# Learning Interface Chemistry: A Nanobody Against a PaaI Family Thioesterase

The target is a PaaI family thioesterase from Nevskiaceae, possibly one domain of the full protein, and the binder is a nanobody.

Target sequence: MAELKLSAAEVQALIRGGLPAAAQHGVEIAQVTPHESRIRVPFHEGMLRPGGVISGPTLFAAADTAMYALVLARAGAQLMAVTSNMTINFLNKAAAGDVLGHARLLKFGRRLVVMDVALSTGAAPEVVVAHATGSYALPMA

Starting nanobody, numbered sequentially along the chain: DVQLVESGGGLVQPGGSLRLSCAASESLSSIRVMAWYRQGPGEQRELVAVISNNGITDYADSVKGRFTISRDNAKNMVYLLMSNLRPEDTAVYYCNRLSKRPWGQGTQVTVSS

In silico complex, binder last:
């Protein structure tokens, strides 16, 4: 049975505890289910590139965080789980605002967790500004 | 495995304060996140407060502003200072590292007139 090992609050604590920048900027794990995670990266000016849009590196980091959140929620405190790969496509201009990440589980394997992430901003939450696919490697038991 | 022993619970009037302690059998400095949980009668165990090895804290909405978690790595202790206690805070309180089993016996906090 696909069950959660950690709640959204527990996952948030792990991420903020391991990543001081996530704590400083108030990164939020808004929801986890056995198949999805939703995160919010509150807006701050450091997220912008010249031209006033959310930078690619910010979107990439948000996608990675959304995937990690889902891994922790499903696998527990597997703090040594690492990103194996991630490919991101930048689809639309990312207007200034909170960055919203919605990760979906594609495959939960013994050693590899495959996911995708749709990214949007608070200015237009329904518009996907970037989409990533990627995987996390789980440590050997 | 780290052994964790909770203490400091008791009977307290509404509006009162208690300080819970969690003694660890080995160094806390290697444990990234420590937490307090509580479980009321017939309820699921819920996360109350967390503190990371670098001092970052977070709280359940129901206790924000009233509870303070702290850790003393030199003494291998984690504390929960509970202020302005309410009857709904009545529960057995447990400390643990996130997702680690087994649970200790906990410490009973009872808030009543």
């Amino acid at each position: 049975m696909a069950e959660l090992k950690l709640s959204a609050a527990e996952v948030q604590a792990l991420i903020r505890g391991g990543l001081p920048a996530a704590a400083q900027h108030g990164v939020e794990i808004a929801q986890v289910t056995p198949h999805e995670s939703r995160i919010r990266v509150p807006f701050h000016e450091g997220m912008l590139r010249p031209g006033g849009v959310i930078s690619g590196p910010t979107l990439f980091a948000a996608a990675d965080t959304a995937m990690y959140a889902l891994v922790l929620a499903r696998a527990g405190a597997q703090l040594m789980a690492v990103t194996s790969n991630m490919t991101i496509n930048f689809l639309n201009k990312a207007a200034a605002g909170d960055v919203l990440g919605h990760a979906r589980l594609l495959k939960f394997g013994r050693r590899l967790v495959v996911m995708d992430v749709a990214l949007s901003t608070g200015a237009a939450p329904e518009v996907v500004v970037a989409h990533a696919t990627g995987s996390y490697a789980l440590p050997m038991a | 495995d780290v052994q964790l022993v909770e203490s400091g619970g008791g009977l307290v009037q509404p509006g009162g304060s208690l300080r819970l302690s969690c003694a660890a059998s080995e160094s806390l400095s290697s444990i990234r996140v420590m937490a307090w949980y509580r479980q009321g009668p017939g309820e699921q165990r819920e996360l109350v407060a967390v503190i990371s090895n670098n001092g970052i804290t977070d709280y359940a909405d129901s206790v924000k502003g009233r509870f303070t978690i702290s850790r003393d790595n030199a003494k291998n202790m984690v504390y929960l200072l509970m202020s302005n206690l309410r009857p709904e805070d009545t529960a057995v309180y447990y400390c643990n590292r996130l997702s680690k089993r087994p649970w200790g016996q906990g410490t009973q906090v009872t808030v009543s007139s």

Every structure and every outcome below is computed, not measured: each effect comes from comparing how a structure prediction model rates the interface before and after a change.

## 1. I56L/L98S

Would the I56L/L98S variant, altered in CDR2 and CDR3, bind the target better or worse than the starting design, which is the current lead?

Prediction: worse than the lead, which stays unchanged. The model cannot settle where either version sits on the target, so no contacts explain the result. Leucine for isoleucine at 56 is a mild swap, while serine at 98 gives up a large greasy side chain for a small polar one. That loss may matter, but the two mutations were made together and cannot be separated.

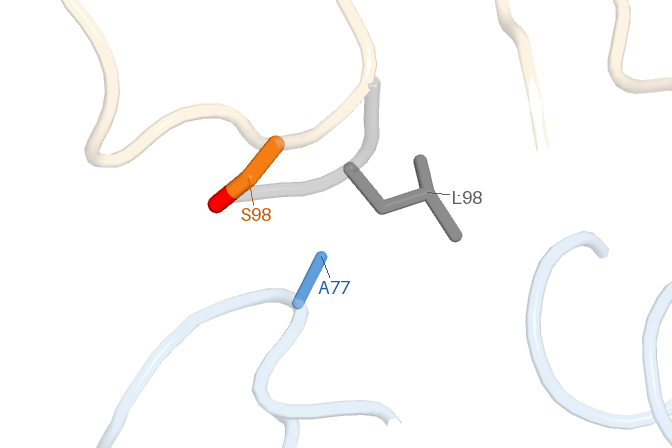
The binder's L98S mutation near target residue A77, with the old side chain in gray, the new one in orange and the target in blue. In every panel, a dashed line is a polar contact in that particular model; the text follows the consensus of the predictions, so the two can differ.

## 2. R32L/S52Q

Weaker or stronger: the binder with R32L in CDR1 and S52Q in CDR2?

Prediction: neither; it comes out about the same, and the starting design remains the current lead. R32L removes a positive charge, and S52Q swaps a short polar side chain for a longer one. Neither residue has a dependable position on the target before or after, so the contacts cannot say whether the mutations do nothing or offset each other.

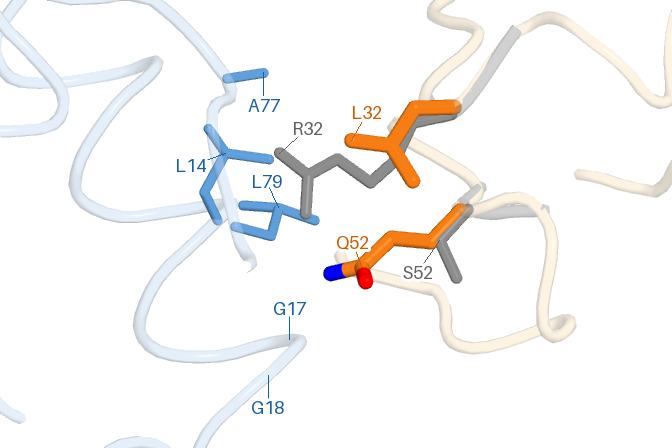
The binder's R32L and S52Q mutations, drawn with target residues L14, G17, G18, A77 and L79.

## 3. S52R/I56P/S99G

What is the net effect on binding when the current lead takes S52R and I56P in CDR2 and S99G in CDR3?

Prediction: a net loss in binding, so the lead is kept. Arginine brings length and charge, proline stiffens the backbone, and glycine loosens it. With no reliable placement for any of these residues, the contacts do not show which change is costly. The verdict belongs to the trio, not to any one member.

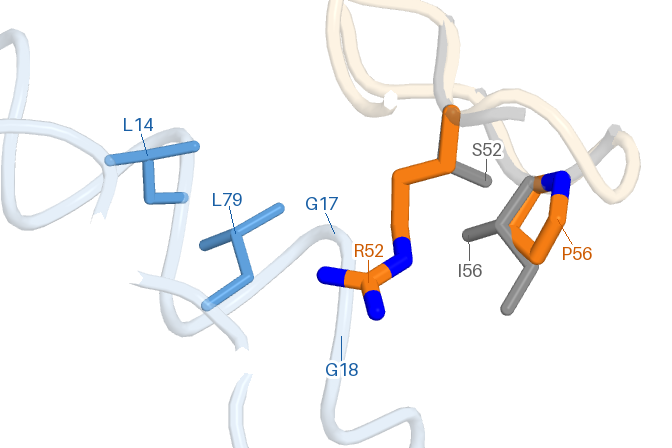
The binder's S52R and I56P mutations, drawn with target residues L14, G17, G18 and L79.

## 4. R32Y/V33G/N54F

How would you characterise the impact of R32Y and V33G in CDR1, with N54F in CDR2, on the bound state?

Prediction: the bound state is destabilised, and the starting design stays in the lead. Two aromatic rings come in, while V33G strips away a nonpolar side chain. Adding aromatics is evidently no guarantee of a better interface. Again the modelled placement is too uncertain to trace the loss to a contact.

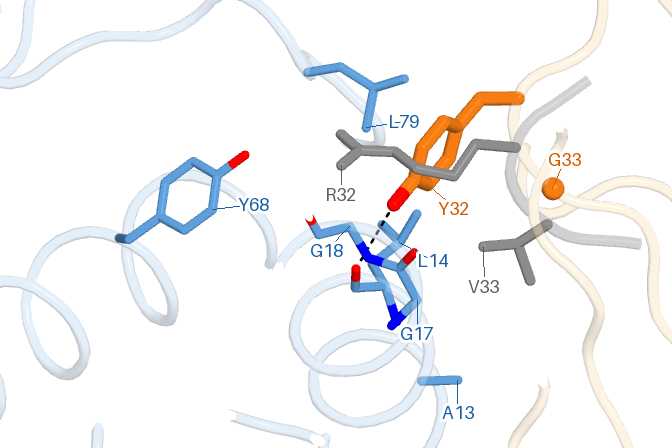
The binder's R32Y and V33G mutations, drawn with target residues A13, L14, G17, G18, Y68 and L79.

## 5. V50T/I56P/L98I

Would the starting design bind better or worse with V50T and I56P in CDR2 and L98I in CDR3?

Prediction: far better, and this variant becomes the current lead. The model now places all three residues with confidence. T50 rests against the target's A13, P56 touches its A23, and I98 nestles against E10 and L14. A plausible reading is that these modest side chains suit a surface containing small and nonpolar residues. The credit is shared, since the mutations arrive together.

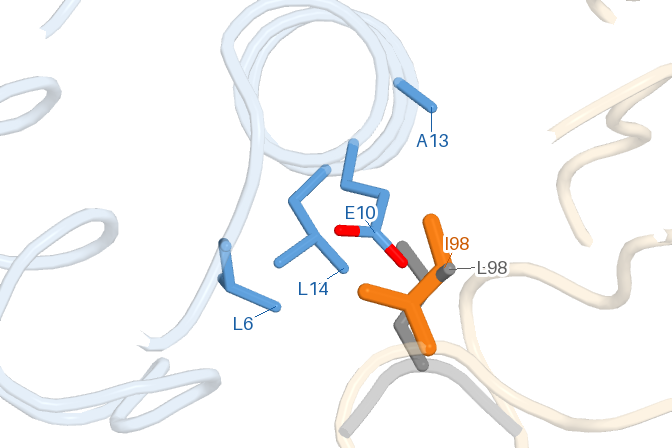
The binder's L98I mutation beside target residues L6, E10, A13 and L14.

## 6. S52R/D58V

Weaker or stronger: the current lead with S52R and D58V, both in CDR2?

Prediction: stronger, so both mutations are carried forward. S52 already touches the target's G17; R52 keeps that contact and its side chain adds hydrogen bonds to the backbone of L14 and G17. D58 gives up a hydrogen bond to Q12 and a salt bridge with the target's R16, and V58 instead sits against A13 and R16. The binder also shifts, with L47 leaving A9 and T50 leaving A13. The new contacts may outweigh the lost ones, but the pair cannot be split.

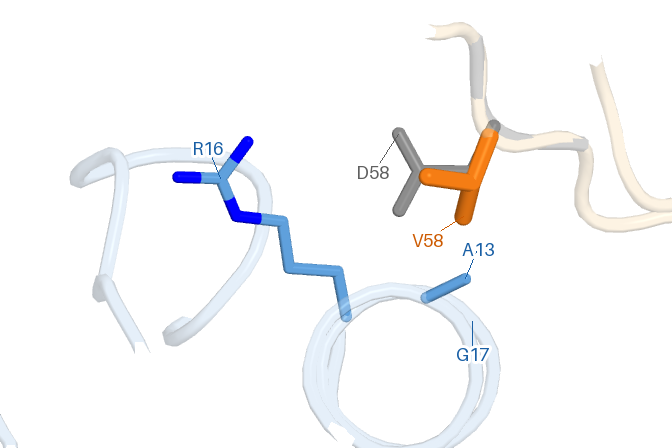
The binder's D58V mutation beside target residues A13, R16 and G17.

## 7. I98V

What is the net effect on binding when I98 in CDR3 of the current lead becomes valine?

Prediction: a large net loss in binding, so I98 stays. In the lead, I98 lies against the target's E10 and L14; with V98, the model loses its confident placement. Valine is just as nonpolar but slightly smaller, so the likely inference is that this spot needs isoleucine's extra bulk. Here a single mutation carries the whole effect.

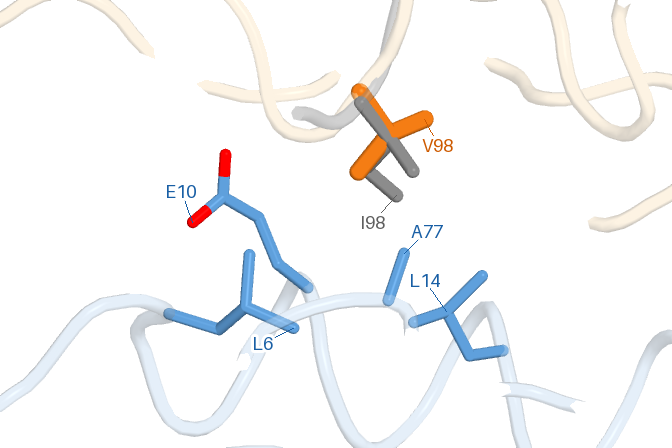
The binder's I98V mutation, drawn with target residues L6, E10, L14 and A77.

## 8. R32G/R52G/S99Y

How would you characterise the impact of R32G in CDR1, R52G in CDR2 and S99Y in CDR3 on the bound state?

Prediction: the bound state is strongly destabilised, and the lead does not change. Beforehand, R32 covers the target's L79, R52 holds L14 and G17, and S99 only grazes A77. Afterwards none of the three has a trustworthy position. Two glycines remove the side chains that made those contacts, which probably contributes, though the bulky tyrosine could also be to blame.

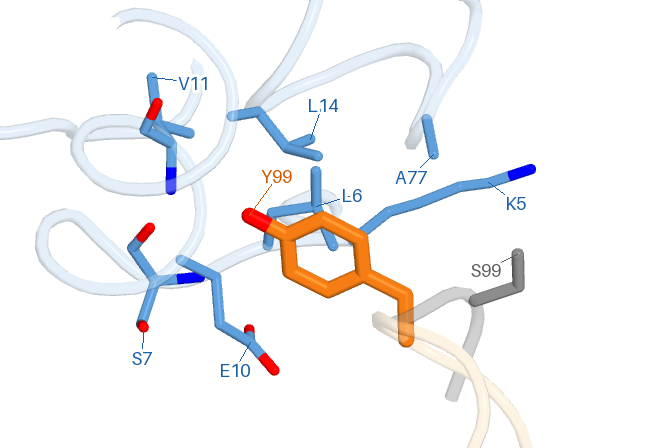
The binder's S99Y mutation, drawn with target residues K5, L6, S7, E10, V11, L14 and A77.

## 9. R32E

Would the current lead bind the target better or worse with R32E in CDR1?

Prediction: better than the lead, so E32 is carried forward. The mutation reverses the charge, yet both R32 and E32 lie against the target's L79. The listed contacts therefore do not explain the gain. What the isolated mutation does show is that a positive charge is not needed here.

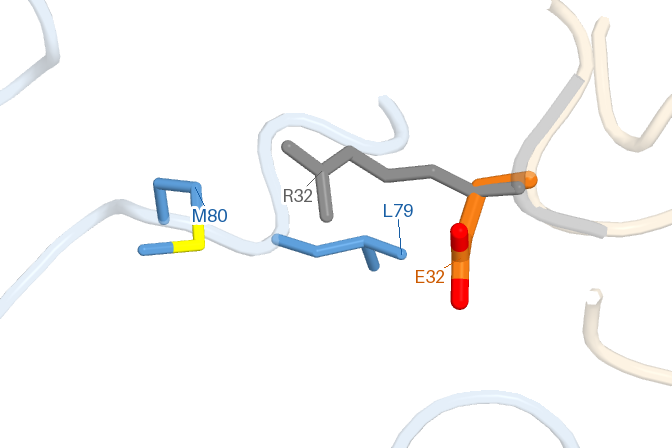
The binder's R32E mutation beside target residues L79 and M80.

## 10. R52F/S99G/K100E

Weaker or stronger: the current lead with R52F in CDR2 and S99G and K100E in CDR3?

Prediction: stronger, and all three mutations join the lead. R52 gives up its hydrogen bonds to the backbone of the target's L14 and G17, while F52 spreads over L14, G17, G18 and L79. The backbone of G99 gains a hydrogen bond to E10. K100 had rested against the target's K5, and E100 makes no lasting contact. T50 regains A13, while E32 lets go of L79 and I98 of L6. The broad nonpolar contact of F52 is a likely contributor, but not an isolated one.

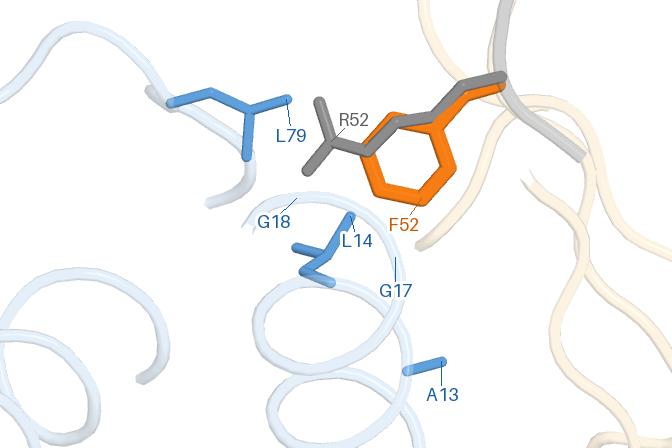
The binder's R52F mutation beside target residues A13, L14, G17, G18 and L79.

## 11. T50D/P56V

What is the net effect on binding when the current lead takes T50D and P56V, both in CDR2?

Prediction: a net loss in binding, so T50 and P56 remain. T50 sits firmly against the target's A13, whereas D50 only brushes it. V56 keeps the contact with G17 that P56 had. The weakened spot is thus position 50, where a charged side chain probably fits poorly beside alanine, although P56V may also contribute.

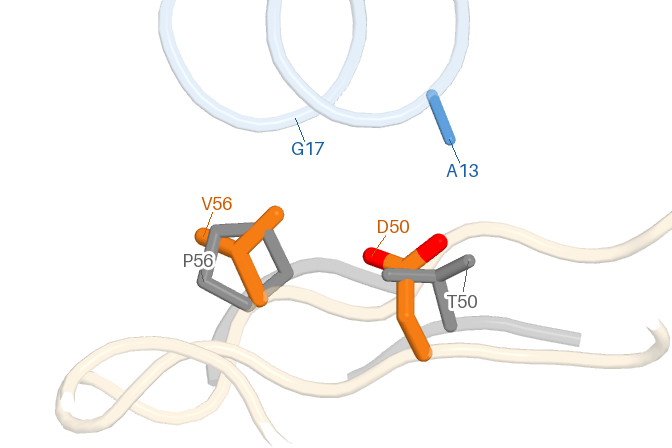
The binder's T50D and P56V mutations beside target residues A13 and G17.

## 12. T50I/F52Y/I98N

How would you characterise the impact of T50I and F52Y in CDR2, with I98N in CDR3, on the bound state?

Prediction: the bound state is strongly destabilised, and the lead stands. T50 had met the target's A13, F52 had covered L14, G17, G18 and L79, and I98 had pressed on E10 and L14. The model places none of their replacements reliably. Polar asparagine in a spot that held isoleucine is a reasonable suspect, but the other two mutations may share the blame.

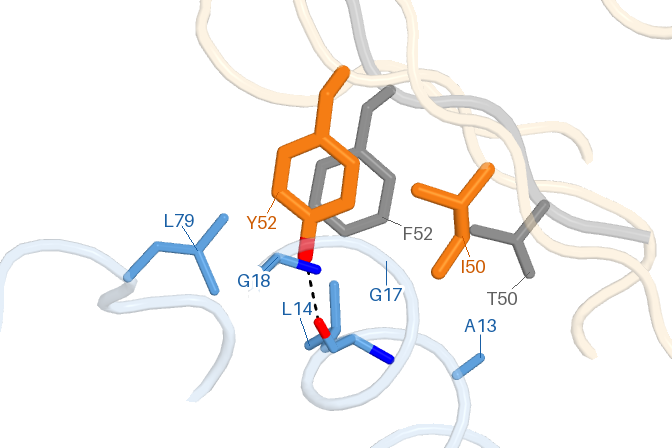
The binder's T50I and F52Y mutations, drawn with target residues A13, L14, G17, G18 and L79.

## 13. T50S/I98N/G99V

Would the current lead bind better or worse with T50S in CDR2 and I98N and G99V in CDR3?

Prediction: far worse than the lead, which is retained. The contacts of T50 with A13 and of I98 with E10 and L14 are no longer confidently modelled, nor is the hydrogen bond from G99's backbone to E10. Asparagine again replaces a nonpolar side chain with a polar one, a likely but unproven cause of the loss.

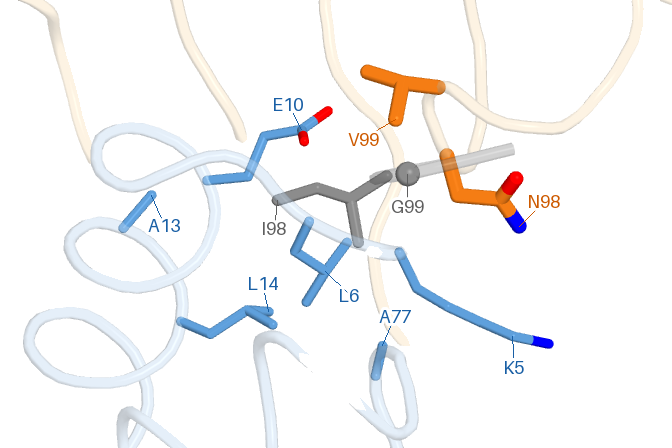
The binder's I98N and G99V mutations, drawn with target residues K5, L6, E10, A13, L14 and A77.

## 14. V33I/F52M/G99I

Weaker or stronger: the current lead with V33I in CDR1, F52M in CDR2 and G99I in CDR3?

Prediction: much weaker, so the lead is unchanged. V33 had touched the target's L14, F52 had spanned L14, G17, G18 and L79, and G99 had bonded to E10 through its backbone. All three lose their confident placement. Every newcomer is nonpolar, so greasiness alone does not appear to be enough; size and shape probably matter too.

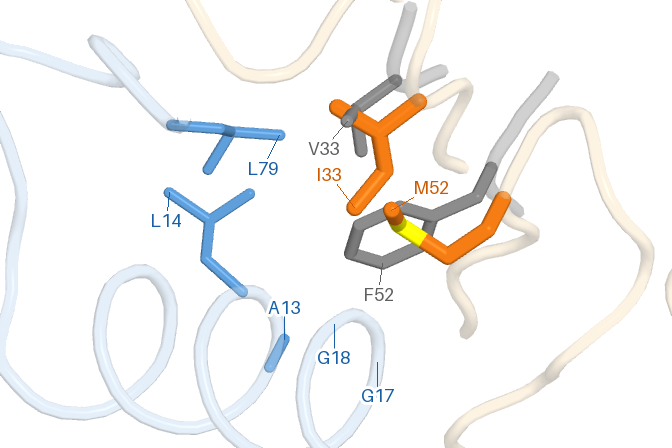
The binder's V33I and F52M mutations, drawn with target residues A13, L14, G17, G18 and L79.

## 15. V33W/F52M/I98M

What is the net effect on binding when the current lead takes V33W in CDR1, F52M in CDR2 and I98M in CDR3?

Prediction: a large net loss in binding, and the lead holds. W33 keeps L14 and adds G17, and M98 keeps both E10 and L14. M52, however, merely skims G17 and G18 and loses L14 and L79, while T50 comes away from A13. The reduced contact at 52 is a plausible cause, as methionine lacks phenylalanine's aromatic ring, but the trio is not separated.

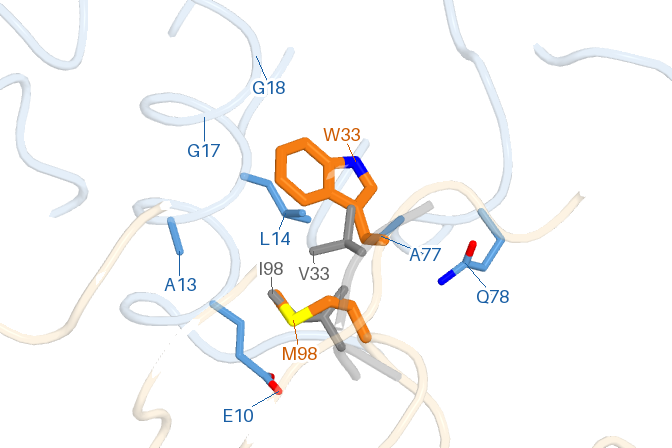
The binder's V33W and I98M mutations beside target residues E10, A13, L14, G17, G18, A77 and Q78.

## The final design

The overall best is the lead from design 10, predicted to be far better than the start. It carries R32E, V50T, S52F, I56P, D58V, L98I, S99G and K100E.

Final nanobody sequence: DVQLVESGGGLVQPGGSLRLSCAASESLSSIEVMAWYRQGPGEQRELVATIFNNGPTVYADSVKGRFTISRDNAKNMVYLLMSNLRPEDTAVYYCNRIGERPWGQGTQVTVSS

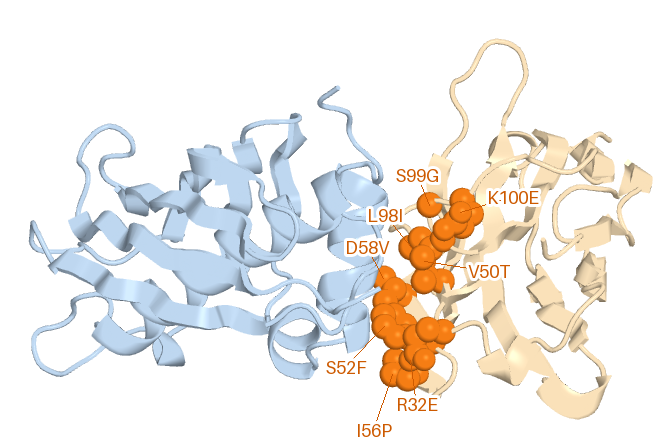
The whole final complex, with the target in pale blue, the binder in pale orange and the side chains that differ from the start as orange spheres.

## What this target wants from a binder

The predictions favor a compact, mostly nonpolar surface set against the target's A13, L14, G17, G18 and L79, with E10 at its edge.

Position 98 gives the clearest lesson: keep isoleucine. Valine alone is predicted to cost a great deal, and the variants with asparagine or methionine also fare far worse.

At position 52, phenylalanine makes the broadest contact. Arginine served in an earlier lead, so an aromatic is not the only option, but the variants with glycine, tyrosine or methionine there all lose ground, always alongside other mutations.

At position 50, threonine suits the small A13. Aspartate, isoleucine and serine appear only in losing combinations. Position 33 favors its original valine against L14, with the same caution about glycine, isoleucine and tryptophan.

Position 58 favors small, nonpolar valine beside A13 and R16, and position 56 carries proline against G17, though proline also appeared in one losing combination. Glycine at 99 offers a backbone hydrogen bond to E10, and bulkier residues there came only with losses. At 32, glutamate beats arginine on its own, for reasons the contacts leave open.

What to avoid, then, is polarity or lost bulk at 98, charge at 50, and the assumption that any nonpolar side chain will do. Whether any of these designs truly binds remains unknown.